Student: The target is an AraC family transcriptional regulator from Aeromicrobium: MRQGTGEITVAGVRWNLHAGAMVWVPAGVVHDVALRAGADLLSLYANVDLRPADPSWSRARVLRTDRLLSALVEHLADDAPHPGRRHLCWTLYVDLMADATDLFDSMTLPTDPHARSVAEQILRAPGDPRGIEAWASGAGVSARTLMRAFVRDTGCTFGRWRTLARLNAGAALIVAGEPVHLVAEAVGYRTSSGFIASFRAEFGTTPERYRRRLR

The starting nanobody, numbered sequentially, is: QVQLVESGGGLVQAGGSLRLSCAASGSISSFAIMGWYRQAPGKERELVAAITNGGTALYADSVKGRFTISRDNAKNTVYLQMNSLKPEDTAVYYCNFKDFYYSGGGLFLEEYWGKGTPVTVSS

This is the structural model for those sequences.
């Protein structure tokens, strides 16, 4: 997705796309694309033999792009390279895609119905200030029960899980061009510096550098 | 389908006031950020003000102290109180709502724009 927003449906699952997003659609998977006015989308079709071997590539993925990936996509899409160069570009593309990370990292949802309901509410409103006691009370369970369900079902503490949800939401807002201090508050951080520190710890880079890399 | 409807624009003399509003129809969602942008002829669209679900507001330097953004979460409505208007404030004003959407493959951001309401400030 070079500019604007759009929607793609793959195997009955809808994704909204923003500039700086790239969608991988496996061969044989039914998909449909709806673009909003002013959106610009580049599409590439790869031979199945070029797909990375990891099973994660057998499913649709929404991925972070960077300047190098975006430039390769544009170069290949224009069909300008002669066959030998096209092969080299595809080889490099596949190599870089093997290291690609999901733009909005998948969150493991709890399987326990109460914990799953809490997790889903947090994903819709990551800036909600409620602590575990309030979430547990609203779900009709004790805080201990809710904490145990998160650890058992997701492998993370509740606090860690919520931090990841907030940072993934923050990354989405950063890619959309929102100012860092507004993003920090929108996803539940008291200070921009606290958000920046957590973002850097999780993504390995600052929010501003992350935005620049995806331009 | 969420649709945003702006109102409150029009012609006003310099030093006057206007109150813009923008309501979302067709949605039960809470919106993470609501905001106002403006675009004068021949210029790029620029942020005027934005407000989070928690009530934290951000303003462009050119409007600080003159404009106030507020939101009514129960009505999914954002307001912009524009005081001490200047001819430089002449533009089409657009509301913008952002919300999070989770679907099987991950967390997504959904963005909605209004059609725009013109504001003209005469000298």
């Amino acid at each position: 997705m070079r500019q604007g927003t759009g929607e793609i449906t793959v195997a009955g699952v809808r994704w909204n796309l923003h500039a700086g997003a790239m969608v991988w659609v496996p061969a044989g998977v039914v998909h449909d694309v709806a673009l909003r006015a002013g959106a610009d989308l580049l599409s590439l079709y790869a031979n199945v033999d070029l797909r990375p071997a990891d099973p994660s590539w057998s499913r649709a993925r929404v991925l972070r792009t960077d300047r190098l990936l975006s430039a390769l996509v544009e170069h290949l899409a224009d069909d300008a390279p002669h066959p030998g160069r096209r092969h080299l570009c595809w080889t490099l593309y596949v190599d870089l895609m093997a290291d690609a990370t999901d733009l909005f990292d998948s969150m493991t949802l709890p399987t326990d119905p109460h914990a799953r309901s809490v997790a889903e509410q947090i994903l819709r409103a990551p800036g909600d200030p409620r602590g575990i006691e309030a979430w547990a009370s609203g779900a009709g369970v004790s805080a201990r029960t809710l904490m145990r369900a998160f650890v058992r079902d997701t492998g993370c503490t509740f606090g860690r899980w919520r931090t990841l949800a907030r940072l993934n939401a923050g990354a989405a807002l950063i890619v959309a061009g929102e100012p860092v201090h507004l993003v920090a508050e929108a996803v539940g951080y008291r200070t921009s510096s606290g958000f920046i520190a957590s973002f850097r710890a999780e993504f390995g880079t600052t929010p501003e550098r992350y935005r620049r890399r995806l331009r | 389908q969420v649709q945003l409807v702006e109102s409150g624009g029009g012609l006003v003399q310099a030093g006057g006031s206007l109150r813009l509003s923008c309501a979302a129809s067709g949605s039960i969602s809470s919106f993470a950020i609501m905001g106002w942008y403006r675009q004068a002829p021949g210029k790029e669209r620029e942020l005027v003000a934005a407000i989070t679900n928690g009530g934290t507001a951000l303003y462009a330097d050119s409007v600080k102290g003159r404009f106030t953004i507020s939101r009514d979460n129960a009505k999914n409505t954002v307001y912009l109180q524009m005081n001490s208007l200047k001819p430089e404030d002449t533009a089409v004003y657009y509301c913008n709502f952002k919300d999070f959407y989770y679907s099987g493959g991950g967390l997504f951001l959904e963005e909605y724009w209004g059609k725009g309401t013109p504001v003209t400030v005469s000298s």

All structures and binding effects here are predictions, so experiments could show something different.

Imagine the binder with Y101->F, at a CDR3 residue that grazes target R14 and N16. How would affinity compare?

Tutor: Predicted affinity is comparable, so the starting design remains the parent sequence. F101 only brushes target N16, suggesting that the hydroxyl adds little.

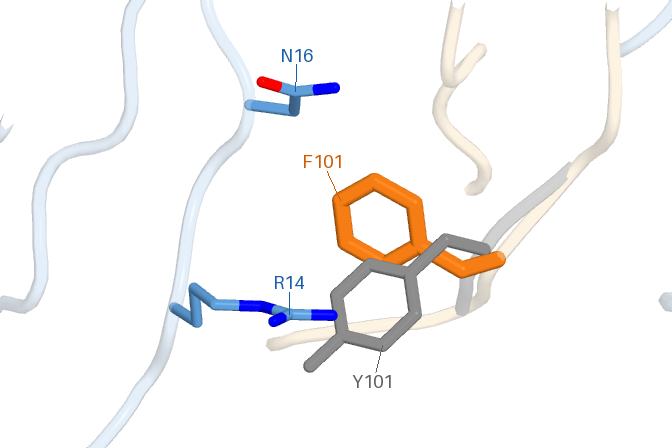
Y101->F is shown with the old side chain gray, the new one orange, and target R14 and N16 blue. In every panel, a dashed line is a polar contact in that particular model; a bond that most other predictions lack is treated as absent in the text.

Student: Binder T52 in CDR2 contacts target L182, E185 and A186, hydrogen bonding to E185, while F100 in CDR3 rests on target P126, A169 and L173. Does T52->L with F100->Y strengthen binding?

Tutor: No, predicted binding gets far weaker. No reliable pose emerges. A lost hydrogen bond or a hydroxyl forced among nonpolar residues could be responsible.

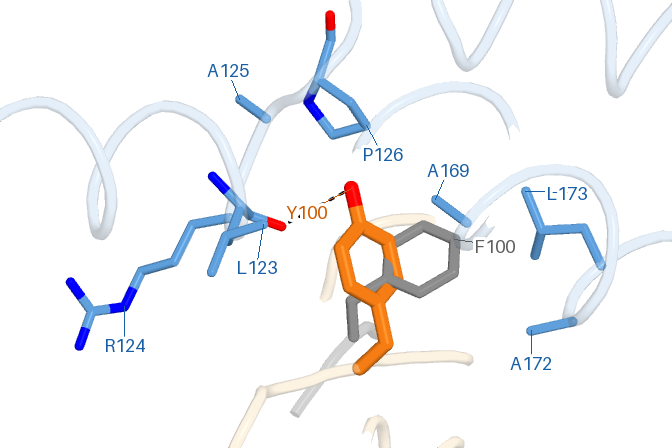
F100->Y is shown with target P126, A169 and L173.

Student: In CDR3, G106 skims target F104, and L107 meets target L123, N168 and A169. Is G106->F with L107->V likely to gain or lose affinity?

Tutor: It is expected to lose affinity. The pose shifts, with F106 reaching target W15 and V107 exchanging target L123 for A172. Valine may be too short, though neither substitution is isolated.

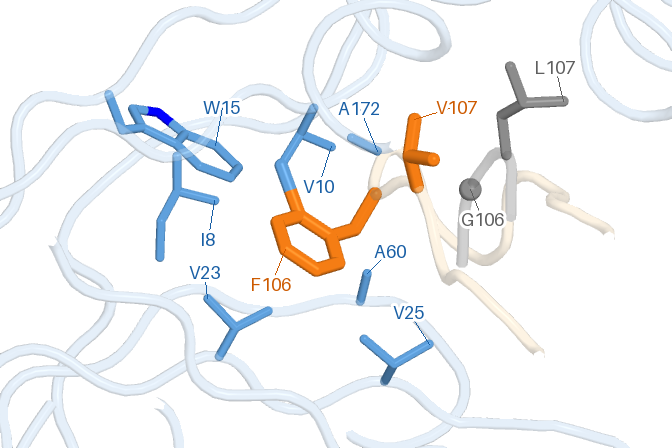
L107->V and G106->F are shown with target W15 and A172.

Student: Binder D99 grazes target R124, and binder L109 lies against target A172 and L173, its backbone hydrogen bonding to H18. How would D99->T, F100->Y and L109->G together compare?

Tutor: Predicted affinity is far lower, with no dependable pose. Glycine removes a nonpolar side chain and may loosen CDR3, but the tyrosine is again a suspect.

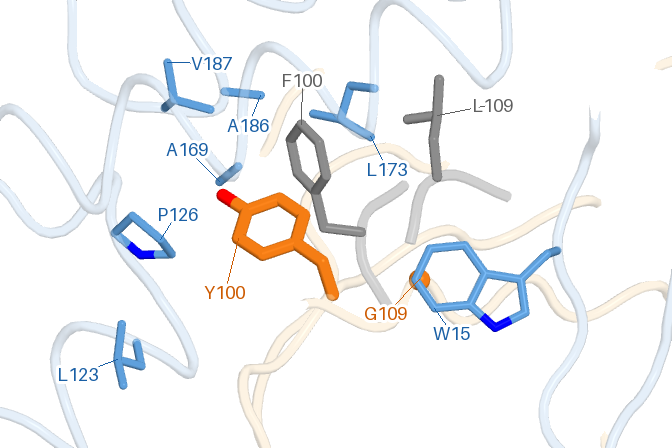
F100->Y and L109->G are shown with target P126, A169 and L173.

Student: Binder I33 in CDR1 touches target L173, E178, L182 and A186. Does I33->L strengthen binding, together with G106->W beside target F104?

Tutor: Yes, predicted binding strengthens, and this becomes the parent sequence. L33 keeps target E178 and L182, while W106 spreads over target W15, F104, D105 and S106. Binder Y101 gains a hydrogen bond to target N16's backbone. The indole plausibly covers surface that glycine leaves bare, but either substitution may contribute.

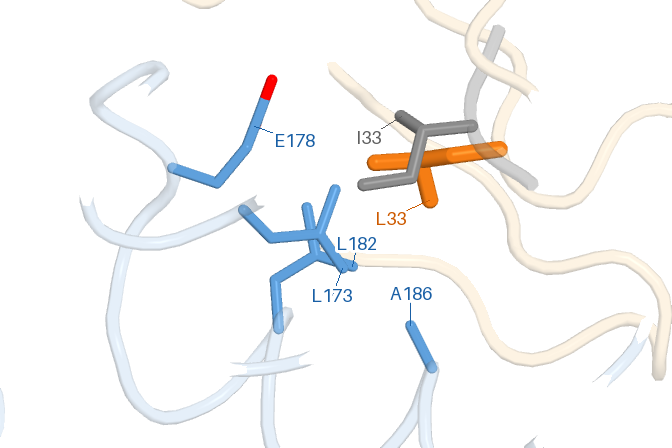
I33->L is shown with target L173, E178, L182 and A186.

Student: Binder T52 and T56 both touch target E185. Is a variant with T52->Y, T56->I and W106->R likely to gain or lose affinity?

Tutor: It is expected to lose a great deal. Its placement is uncertain, but larger residues might crowd CDR2, and arginine may replace the broad indole poorly.

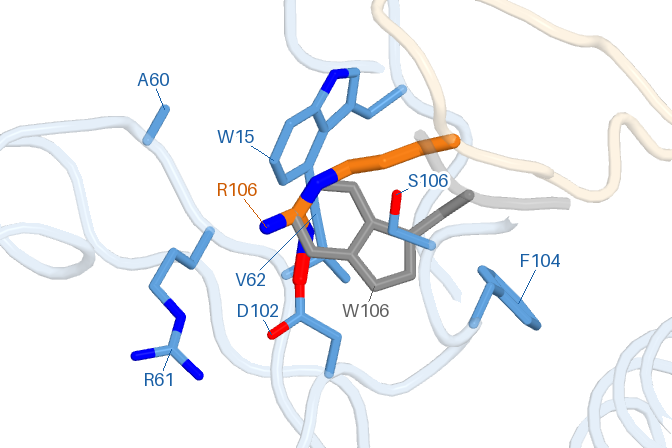
W106->R is shown with target W15, F104 and S106.

Student: Binder Y102 in CDR3 sits against target M107, L109 and L123, hydrogen bonding to M107's backbone. How would Y102->F compare?

Tutor: Predicted affinity is higher, and F102 joins the parent sequence. The ring keeps all three neighbors, although its hydrogen bond and that of binder Y101 disappear. This greasy patch may not repay the cost of stripping water from a hydroxyl.

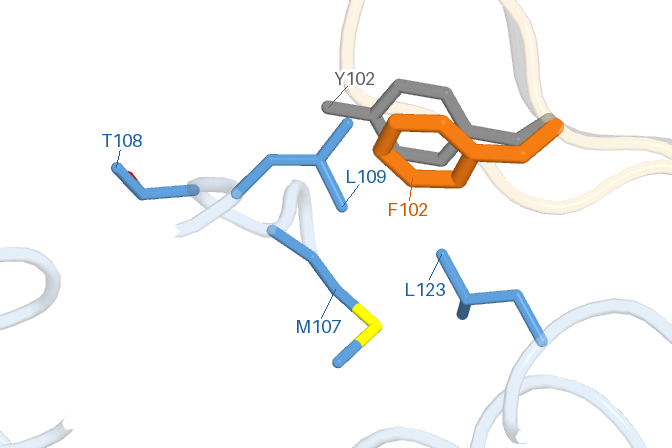
Y102->F is shown with target M107, L109 and L123.

Student: Binder A32 in CDR1 makes no lasting contact. Does A32->W strengthen binding?

Tutor: No, predicted binding stays about the same, so the parent sequence keeps alanine. W32 reaches target A125, P126, L173 and A186, but binder L33 loses target L173 and L182. The gains and losses may cancel.

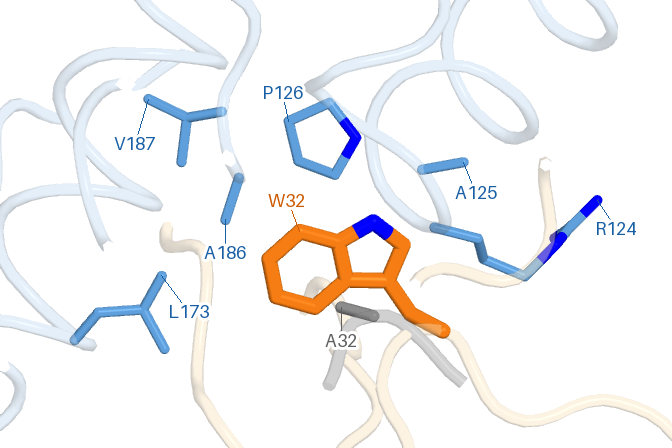
A32->W is shown with target A125, P126, L173 and A186.

Student: Is F102->W, at the binder ring facing target M107, L109 and L123, likely to gain or lose affinity?

Tutor: It is expected to lose affinity. W102 touches the same three residues, so the contacts don't explain the drop. Perhaps the larger ring fits less comfortably.

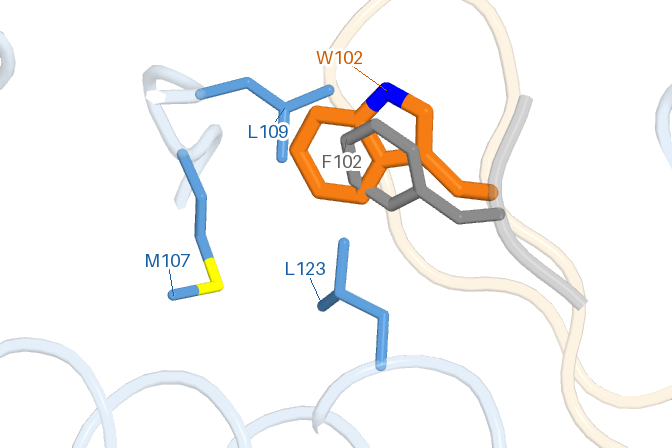
F102->W is shown with target M107, L109 and L123.

Student: Imagine only F100->L, replacing the binder ring on target P126, A169 and L173. How would affinity compare?

Tutor: Predicted affinity is far lower, and no convincing pose appears. In this parent sequence, leucine may leave the nonpolar patch underfilled.

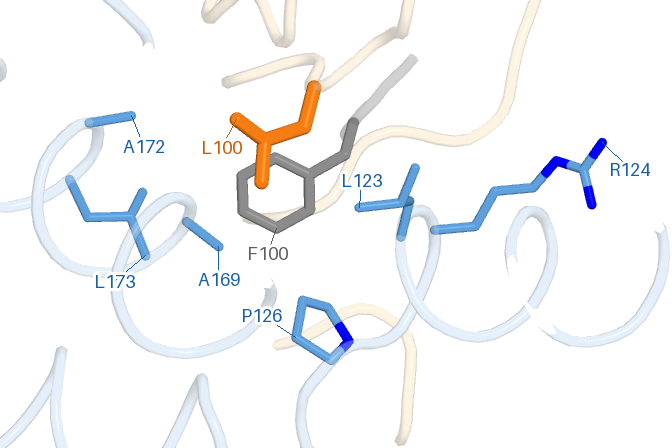
F100->L is shown with target P126, A169 and L173.

Student: Binder E111 in CDR3 just reaches target H18. Does combining E111->Q with A32->W and F100->L strengthen binding?

Tutor: Yes, predicted binding is far stronger, and all three enter the parent sequence. W32 covers target P126, A169, L173, A186 and V187, L100 keeps P126 and A169, and Q111 grazes target A176. Binder framework residues Y37 and L47 gain target E178 and L182, respectively. Neither A32->W nor F100->L helps alone, so leucine may make room for a tryptophan that fills the vacated space. A contribution from Q111 remains possible.

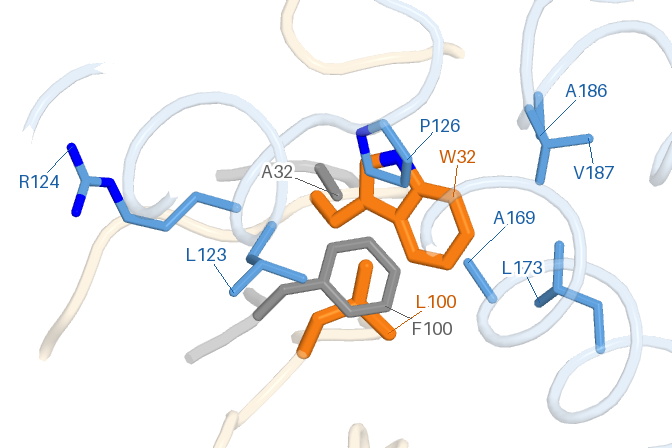
F100->L and A32->W are shown with target P126, A169, L173 and V187.

Student: Binder W32 now covers that patch, and W106 lies across target W15, D102 and F104 through S106. Is W32->N with W106->R and Q111->E likely to gain or lose affinity?

Tutor: A large loss is expected. The pose shifts, N32 and E111 hold no stable contact, and R106 merely skims target S106. Removing both broad aromatic surfaces is the likely cause.

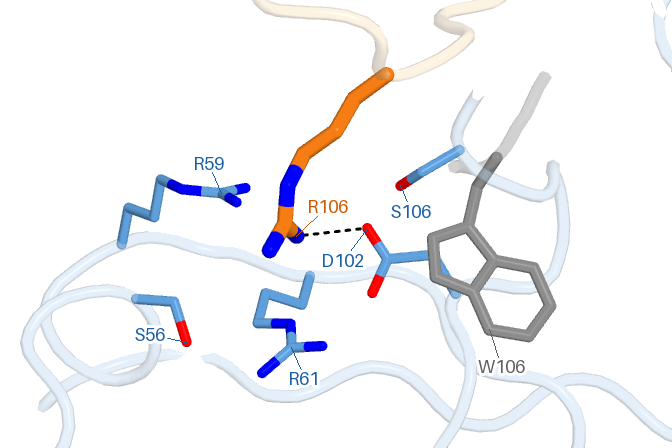
W106->R is shown with target D102 and S106, with the old binder laid onto the new pose.

Student: Binder L33 touches target L173 and A186, and G105 in CDR3 forms a backbone-to-backbone hydrogen bond with target M107. How would L33->Y with G105->L compare?

Tutor: Predicted affinity is far lower, with no trustworthy pose. Either larger side chain might lack room.

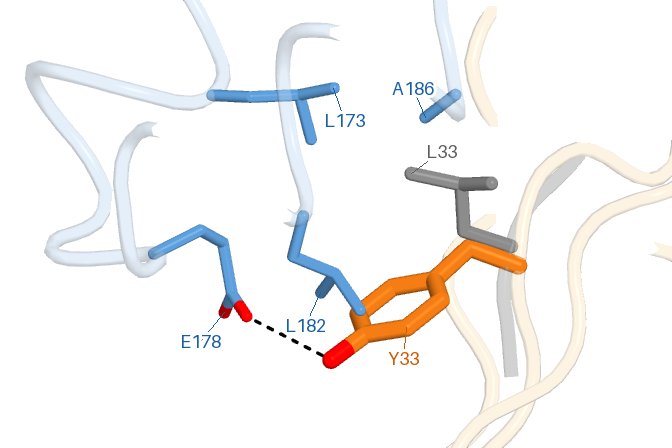
L33->Y is shown with target L173, E178, L182 and A186.

Student: Does G105->F alone, at that backbone link to target M107, strengthen binding?

Tutor: No, predicted binding gets far weaker, and the pose is unresolved. Glycine may permit a close approach or a backbone turn that a bulky residue cannot.

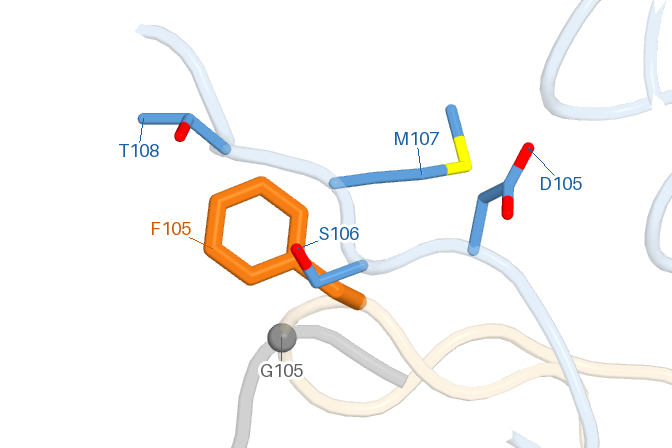
G105->F is shown with target S106 and M107, with the variant laid onto the parent's pose.

Student: Binder L100 rests on target P126 and A169, and L33 on target L173 and A186. Is reverting both, with L33->I and L100->F, likely to gain or lose affinity?

Tutor: It is expected to lose heavily. I33 keeps only target L173, while F100 meets target A169, A172 and L173. Binder W32 loses target A169, and binder L109 loses its hydrogen bond to target H18. This fits competition between the rings at 32 and 100, though isoleucine may share responsibility.

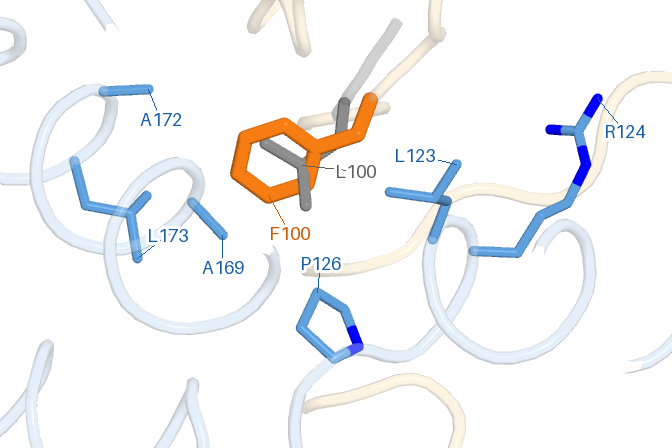
L100->F is shown with target P126, A169, A172 and L173.

Student: Binder Y101 brushes target N16, and F102 contacts target M107, L109 and L123. How would Y101->L with F102->V compare?

Tutor: Predicted affinity is lower. The pose shifts, L101 finds no steady partner, and V102 misses target M107. Binder S103 also loses its hydrogen bond to target R14's backbone. Valine may be too small, but its effect isn't separated from leucine's.

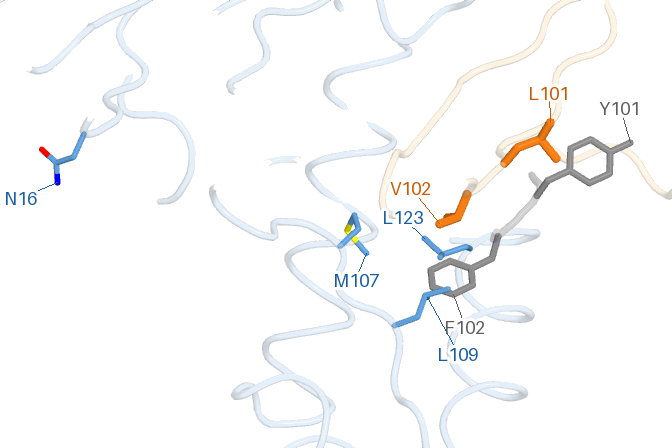
F102->V and Y101->L are shown with target N16, M107, L109 and L123.

Student: Binder G105 pairs with target M107, W106 covers the surface around target F104, and binder L109 contacts target H18, A172 and L173. Do G105->S, W106->R and L109->E together strengthen binding?

Tutor: No, predicted binding gets weaker. In a shifted pose, S105 keeps the backbone bond, but R106 retains only target F104. E109 lies against target L173, A176 and E178, and binder W32 leaves target P126, A169 and V187. Repulsion between the two glutamates and reduced packing could both matter.

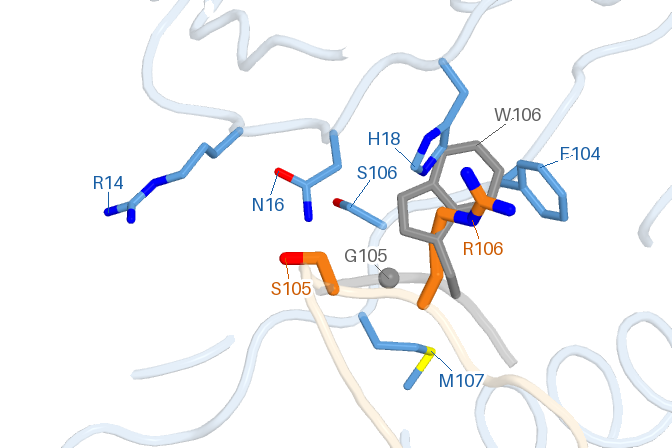
W106->R and G105->S are shown with target F104, S106 and M107, with the old binder laid onto the new pose.

Student: Which design fares best overall?

Tutor: The variant carrying A32->W, I33->L, F100->L, Y102->F, G106->W and E111->Q, which has a confidently modelled interface and far stronger predicted binding than the start. Its sequence is: QVQLVESGGGLVQAGGSLRLSCAASGSISSFWLMGWYRQAPGKERELVAAITNGGTALYADSVKGRFTISRDNAKNTVYLQMNSLKPEDTAVYYCNFKDLYFSGGWLFLEQYWGKGTPVTVSS

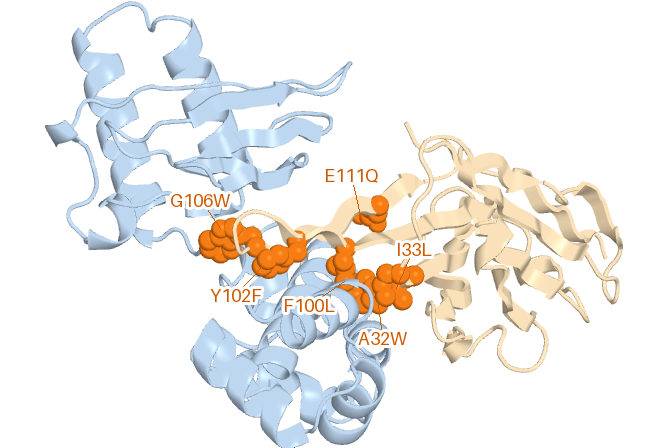
The final complex is shown with the target pale blue, the binder pale orange, and side chains that differ from the start as orange spheres.

Student: What does this target want from a binder?

Tutor: The predictions favor nonpolar side chains of matched size. Binder W32 and the smaller L100 work as a pair around target P126 and A169. At binder 102, phenylalanine suits target M107, L109 and L123 better than tyrosine or tryptophan. Binder W106 covers target W15 and F104, though its benefit is never isolated, and leucines at binder 33, 107 and 109 lie against the target's helices.

Polar contacts complete the modelled interface: binder Y37 and K98 engage target E178, while binder S103, G105 and L109 hydrogen bond to target R14, M107 and H18, respectively.

The predictions disfavor bulk at binder 105 and leucine at 100 without tryptophan at 32. On the weaker evidence of combined substitutions, they also disfavor tyrosine at 100, arginine at 106, larger residues at 52, and glycine or glutamate at 109.